Substitutions in a minibinder against a DUF4170 protein

The target is a bacterial DUF4170 domain-containing protein.

Target sequence: MTERFWIVGGEYVDTRFEQLIEQTRQVLGPFSCYQQARKTWRELAEATRSNCTARFSIAREPLAAVSQ

Starting binder sequence: NNFDFEFEDEFTKFKDKVLQKVERILKKRGVSEEEQKRILNLLNFILFEYLDQESVSLSAFVKFYKKRGKKLKKKFSLSDEEIKLAYSLLKEQ

Here is the predicted structure of the unmutated complex.
Amino acid sequence: MTERFWIVGGEYVDTRFEQLIEQTRQVLGPFSCYQQARKTWRELAEATRSNCTARFSIAREPLAAVSQ
Amino acid sequence: NNFDFEFEDEFTKFKDKVLQKVERILKKRGVSEEEQKRILNLLNFILFEYLDQESVSLSAFVKFYKKRGKKLKKKFSLSDEEIKLAYSLLKEQ
């Protein structure tokens, strides 16, 4: 079994990035490797560069997670 | 799905430091939330342009901002005074 990567994020209330505006939430993936996830993450970050409250992060899904 | 880990790089950490510094000072000075947002949007945009070209250095970014900020004034609906204010806040310790 292999790890999976996801991109999660959206627009936050402010630049403290503590409270996501739920209707803007985006989840992309799964990606089979980190480099693919990072490439897509970079494209999203650049596409939203005029919005200082937009943020996206790469999340790693644990290997062999039964709950999945 | 539940996620166990998030990954952040040095670019994101540097950007957060710059934006949070400026935001903190703008709030202290009583700048309106709308004006704060426009200034921070400009800085975020220039930070992305900067990090394609240079290392993560505040002093180098301040020099880059000086060249670029005024040219983006209209895009972010800012005055000359606001461009100068952002510059001075970037230099403030």

All structures and outcomes described here are computed predictions, untested by experiment.

The first trial is Phe48Leu, in the binder's second helix, where phenylalanine rests against target Ala45 and Arg49. Predicted binding is reduced. Leucine keeps Ala45 and its backbone hydrogen-bonds to target Arg42, but it leaves Arg49, a loss that may outweigh new contacts near the binder's N-terminus.

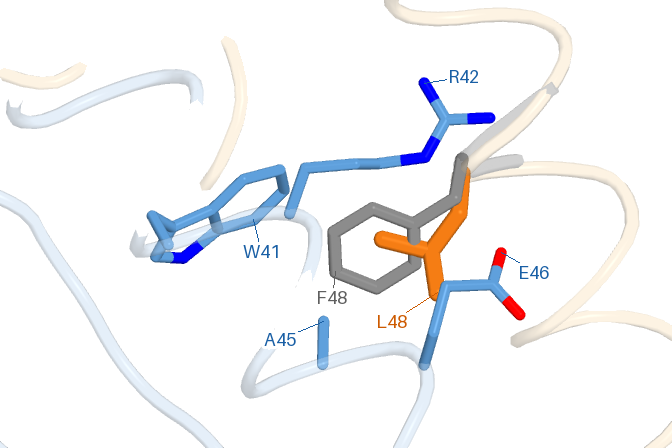
Phe48Leu overlaid near target Arg42 and Ala45, with the old side chain gray, the new one orange and target residues blue. Throughout, dashed lines are the polar contacts of just the one model drawn; the text counts only contacts that most of the models share.

Trial 2 pairs Phe45Tyr with Leu51Glu in the same helix. Phe45 touches target Arg49 and Ser50, while Leu51 has no stable partner. The calculation favors the pair, and this design becomes the parent sequence. Tyr45 keeps a backbone hydrogen bond with Arg49, and binder Glu51 and Glu49 form salt bridges to target Arg42 and Arg49, respectively. Charge pairing plausibly helps, though neither substitution can be credited alone.

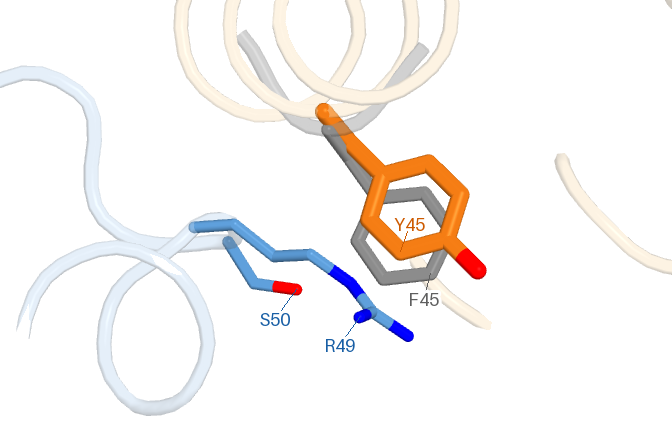
Phe45Tyr beside target Arg49 and Ser50.

Glu49Gln next neutralizes the binder glutamate paired with target Arg49. Predicted affinity is much lower. Glutamine, similar in size, only grazes the arginine, suggesting that the charge is what matters.

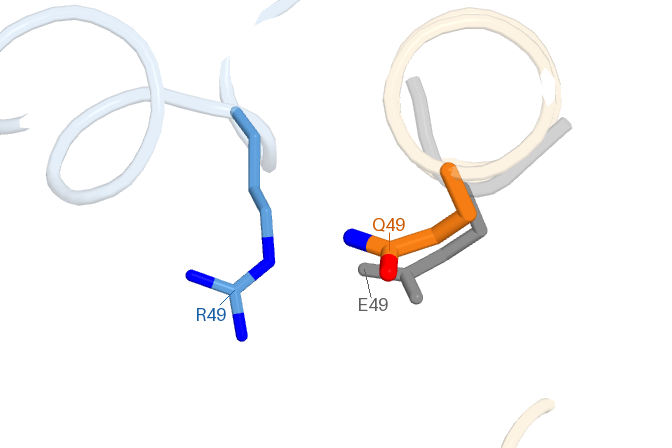
Glu49Gln beside target Arg49.

Trial 4, Leu40Val, shortens a second-helix side chain lying against target Cys52. It is strongly disfavored by the calculation. Valine still touches Cys52, so the contacts do not explain this; its weaker preference for helices may contribute.

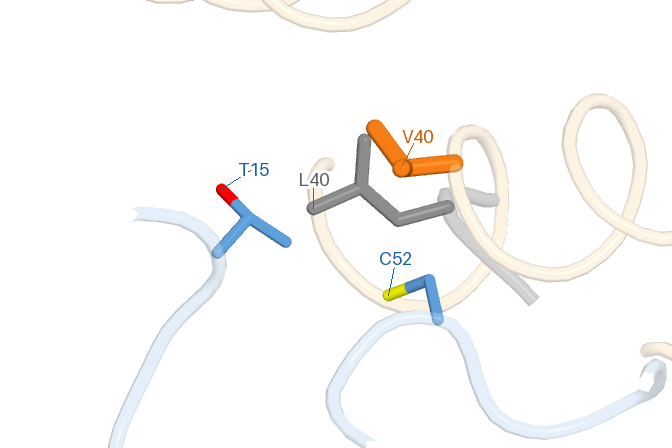
Leu40Val near target Thr15 and Cys52.

Asn2Gln and Asp4Gln come together in the binder's N-terminal loop. Asn2 brushes target residues 60 to 62, and Asp4 holds target Arg60 by a backbone hydrogen bond and a salt bridge. Predicted binding is essentially unchanged, and the parent sequence stays. Gln4 keeps the backbone bond and loses the bridge, which appears dispensable in this pairing.

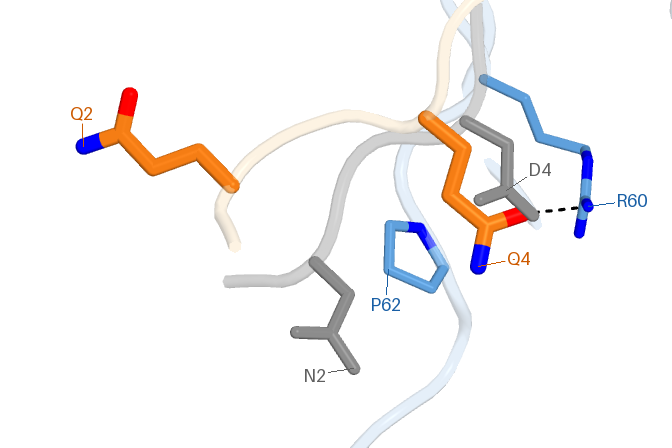
Asn2Gln and Asp4Gln near target Arg60 and Pro62.

In trial 6, Phe48Tyr adds a hydroxyl to the binder ring that now covers target Ala45, Glu46 and Arg49. The substitution is predicted to be highly deleterious. Tyrosine loses the Glu46 contact, perhaps because a longer, polar-tipped side chain fits this surface poorly.

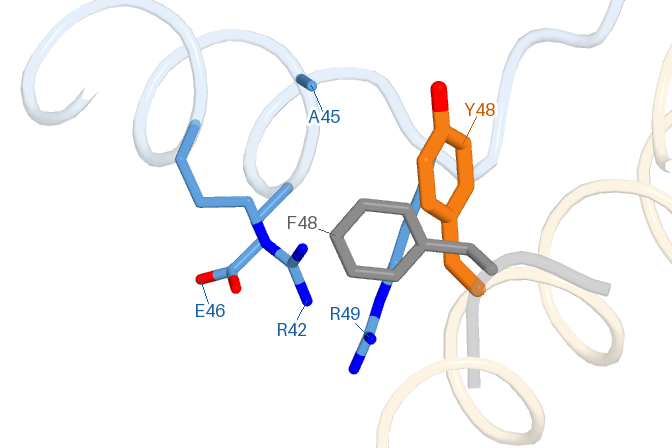
Phe48Tyr among target Ala45, Glu46 and Arg49.

Trial 7 combines Glu6Asp and Phe7Tyr in the N-terminal loop. Glu6 leans on target Tyr34 and pairs backbones with Ile58, while Phe7 skims target Ser57. Predicted affinity is lower. Tyr7 gains contacts with target Phe5, Tyr34 and Arg60, but Asp6 holds nothing steadily. The lost backbone pairing may be the cost, though the two effects cannot be separated.

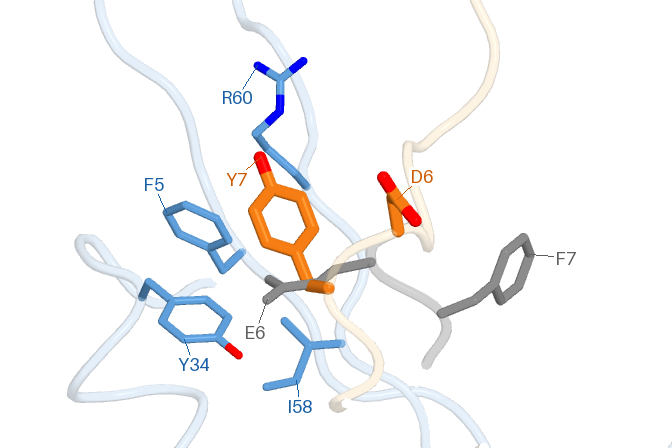
Glu6Asp and Phe7Tyr overlaid near target Phe5, Tyr34, Ile58 and Arg60.

Asn44Arg replaces a second-helix asparagine that touches target Cys52 and hydrogen-bonds to target Arg55 and the backbone of Arg49. Predicted binding is greatly reduced, and the binder can no longer be placed reliably. Arginine is probably too long for this site, and would bring positive charge near two target arginines.

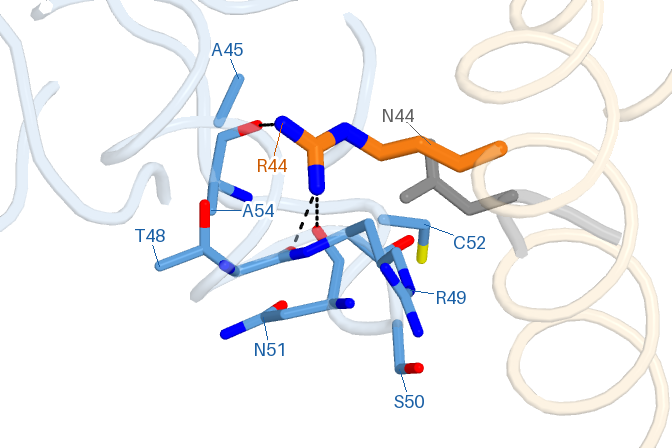
Asn44Arg near target Arg49, Ser50 and Cys52.

Trial 9 is Leu19Ile, in the first helix, where leucine meets target Thr15. It is predicted to be neutral and is not kept. Isoleucine preserves that contact, which seems sufficient even though binder Asp16 and Gln20 each lose an interaction.

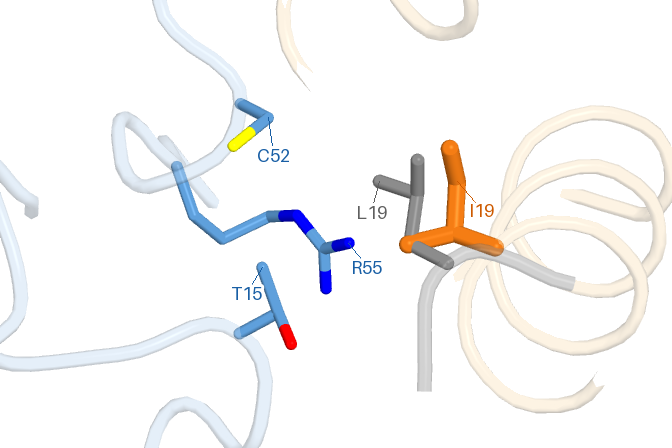
Leu19Ile near target Thr15, Cys52 and Arg55.

Phe48Arg puts a charge at the binder position facing target Ala45, Glu46 and Arg49. The calculation strongly disfavors it. Arginine touches Ala45 and Arg49 but makes no salt bridge to Glu46, and its charge is probably unwelcome near target Arg42 and Arg49.

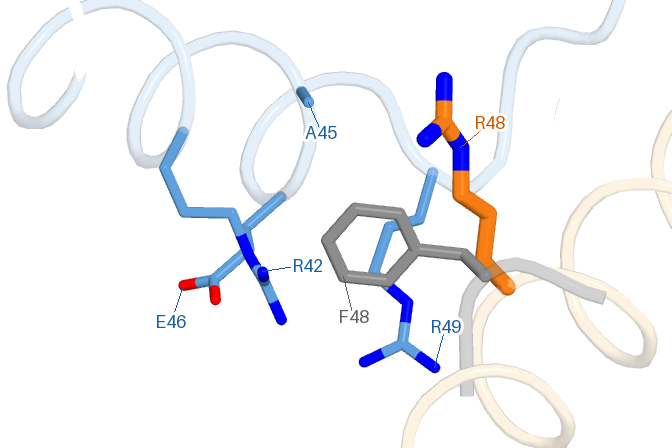
Phe48Arg among target Arg42, Ala45, Glu46 and Arg49.

Trial 11, Asp4Ser, changes the loop aspartate that binds target Arg60 through both backbone and side chain. Predicted binding is reduced. Serine retains only the backbone bond. Since glutamine also lost the bridge in a neutral trial, charge alone does not explain the result.

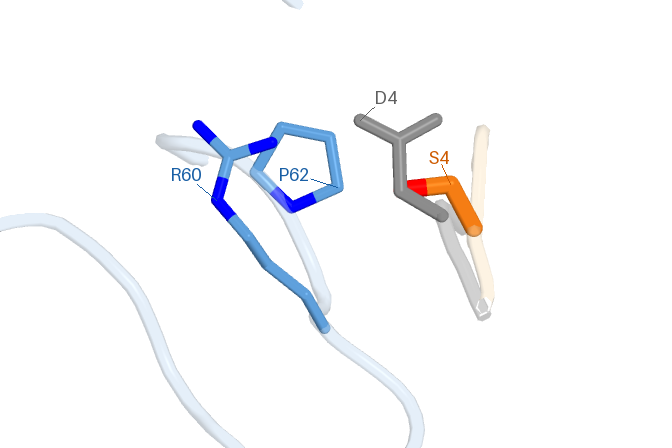
Asp4Ser near target Arg60 and Pro62.

Leu40Glu and Asn41Thr alter neighbors in the second helix. Leu40 rests on target Cys52, while Asn41 touches target Ser50 and hydrogen-bonds to the Cys52 backbone. Predicted affinity is far lower, and no dependable binding geometry emerges. Burying a charge, losing the hydrogen bond, or both could be responsible.

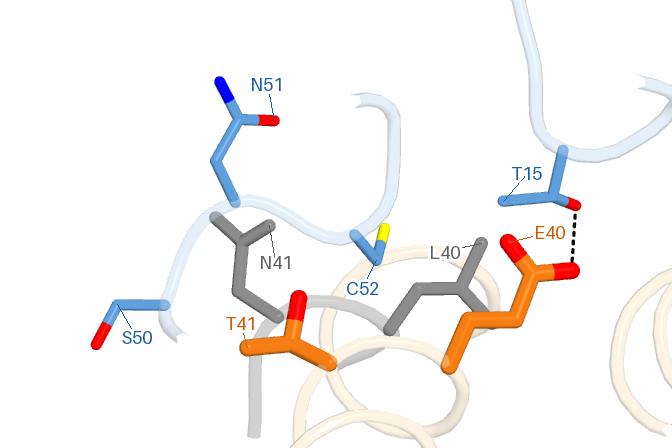
Leu40Glu and Asn41Thr near target Ser50, Asn51 and Cys52.

Trial 13, Asn44Gln, adds one methylene to the binder side chain that engages target Arg49, Cys52 and Arg55. This is predicted to be severely deleterious, and the binder's placement becomes uncertain. The amide group is the same, so its hydrogen bonds likely depend on an exact reach.

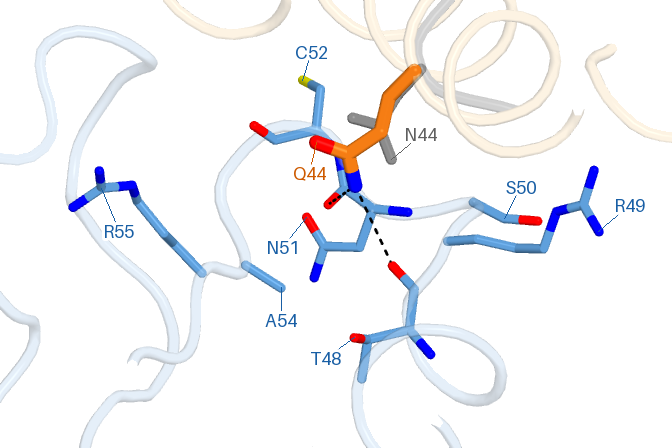
Asn44Gln near target Arg49, Cys52 and Arg55.

Tyr45Ser removes a binder ring that lies along target Arg49, at a position where the two backbones also pair. Predicted binding is sharply reduced. Serine keeps the backbone bond and adds a hydrogen bond to Arg49, but the packing is gone, and binder Lys37 leaves target Cys52. A small polar group apparently cannot replace the ring's broad surface.

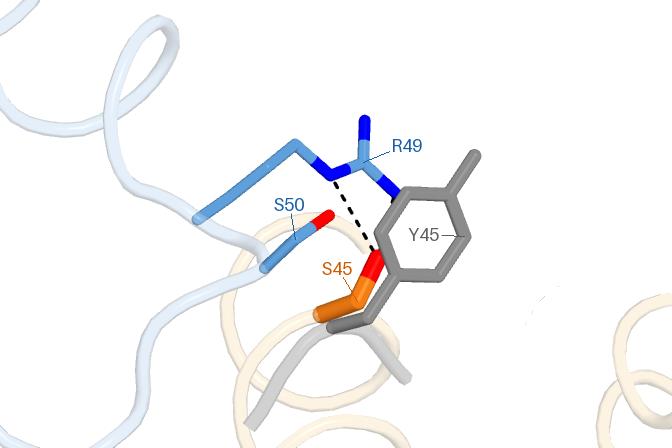
Tyr45Ser beside target Arg49 and Ser50.

In trial 15, Asn44Ile puts a hydrophobic residue where the binder's asparagine hydrogen-bonds to target Arg49 and Arg55. It is heavily disfavored by the calculation, which finds no trustworthy arrangement of the complex. Isoleucine's branched side chain cannot form those bonds, a likely cause.

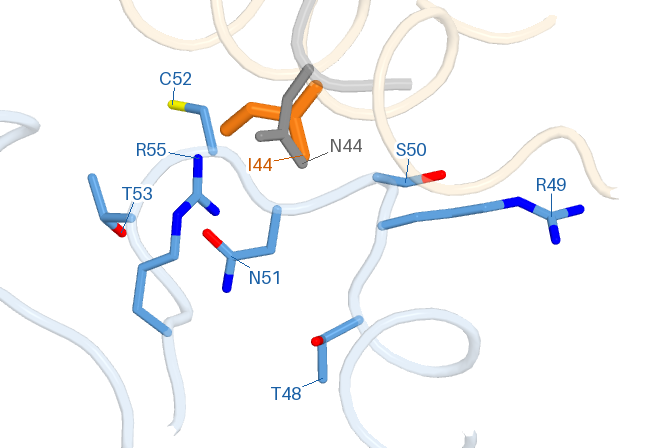
Asn44Ile superimposed on the parent's pose, near target Arg49, Cys52 and Arg55.

Leu19Ser replaces the first-helix leucine touching target Thr15 with a small polar residue. Predicted affinity is much lower. Serine makes no lasting target contact. Given that isoleucine is tolerated, this position seems to need hydrophobic bulk.

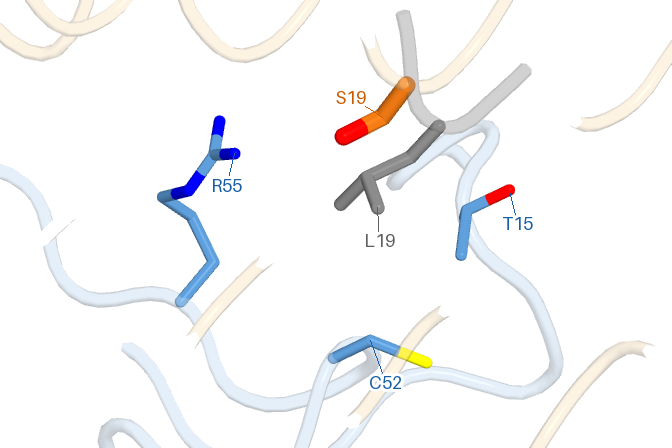
Leu19Ser near target Thr15, Cys52 and Arg55.

Trial 17, Glu8Ala, trims a loop glutamate that has no stable target contact in the parent sequence. Predicted binding is improved, and the substitution is carried forward. Alanine has no stable partner either, so the contacts leave the gain unexplained.

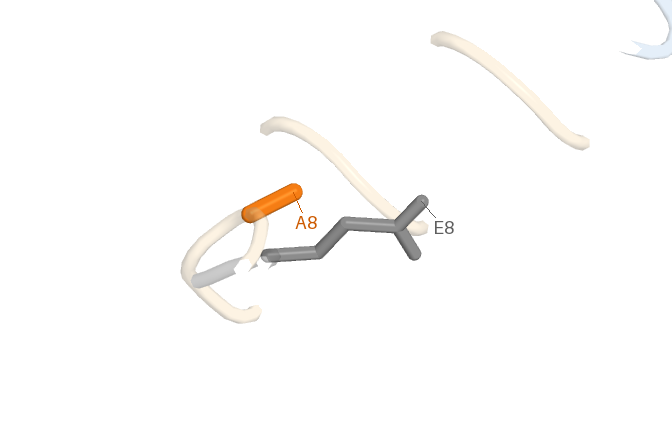
Glu8Ala, with no target residue close enough to be drawn.

Phe48Val places a small branched side chain where the binder's phenylalanine now touches target Arg42, Ala45, Glu46 and Arg49. It is predicted to be beneficial and joins the parent sequence. Valine's backbone hydrogen-bonds to Arg42, and unlike the earlier replacements it touches all of Ala45, Glu46 and Arg49. Binder Phe5, Phe11 and Thr12 gain contacts with target Trp6, Trp41 and Arg55, respectively, while Asp4 and Glu6 lose their bonds to target Arg60 and Ile58. A compact side chain may let the binder settle differently, although leucine was tested in a different parent sequence.

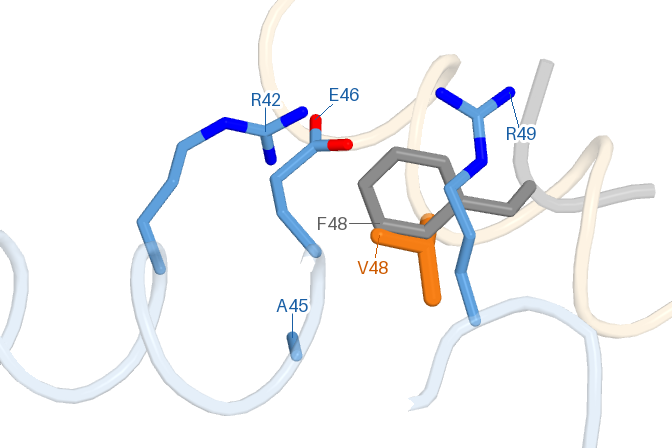
Phe48Val among target Arg42, Ala45, Glu46 and Arg49.

Trial 19 combines Asn1Ser and Lys15Arg. The terminal Asn1 has no steady partner, and first-helix Lys15 just reaches target Ala54. Predicted binding is about unchanged, so neither is kept. Arg15 hydrogen-bonds to the backbones of target Cys52 and Ala54 but approaches target Arg55, where repulsion may cancel the gain.

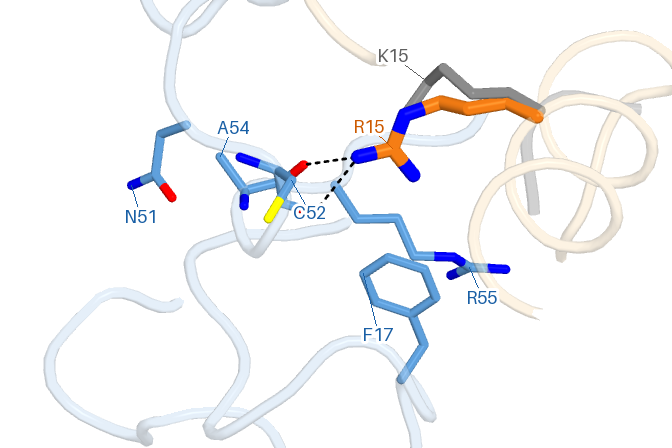
Lys15Arg near target Cys52, Ala54 and Arg55.

The best design carries Glu8Ala, Phe45Tyr, Phe48Val and Leu51Glu. Its predicted binding is greatly improved over the start, and its interface is modelled with confidence.

Final binder sequence: NNFDFEFADEFTKFKDKVLQKVERILKKRGVSEEEQKRILNLLNYILVEYEDQESVSLSAFVKFYKKRGKKLKKKFSLSDEEIKLAYSLLKEQ

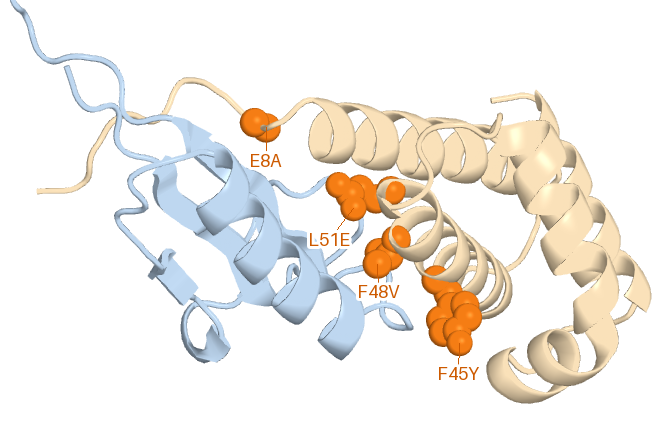
The final complex, with the target pale blue, the binder pale orange and side chains that differ from the start as orange spheres.

The predictions favor a binder whose second helix fits closely against the target loop from Arg49 to Cys52. That means leucine at binder position 40, asparagine at 44 and an aromatic ring at 45. Binder Asn41 also bonds to this loop, though it was never changed alone. Position 48 does best with compact, nonpolar valine. Acidic residues suit the target's arginines: binder Glu49 pairs with Arg49, and Glu51, introduced only alongside Tyr45, pairs with Arg38 and Arg42. In the first helix, position 19 calls for a bulky aliphatic side chain near target Thr15 and Phe17, while the preceding loop does better with alanine than glutamate at 8.

The calculations argue against replacing binder Asn44, even with glutamine, neutralizing Glu49, shrinking residues 19, 40 or 45, or putting tyrosine, arginine or leucine at 48. They also caution against trusting an extra hydrogen bond when it comes with lost packing or a nearby like charge.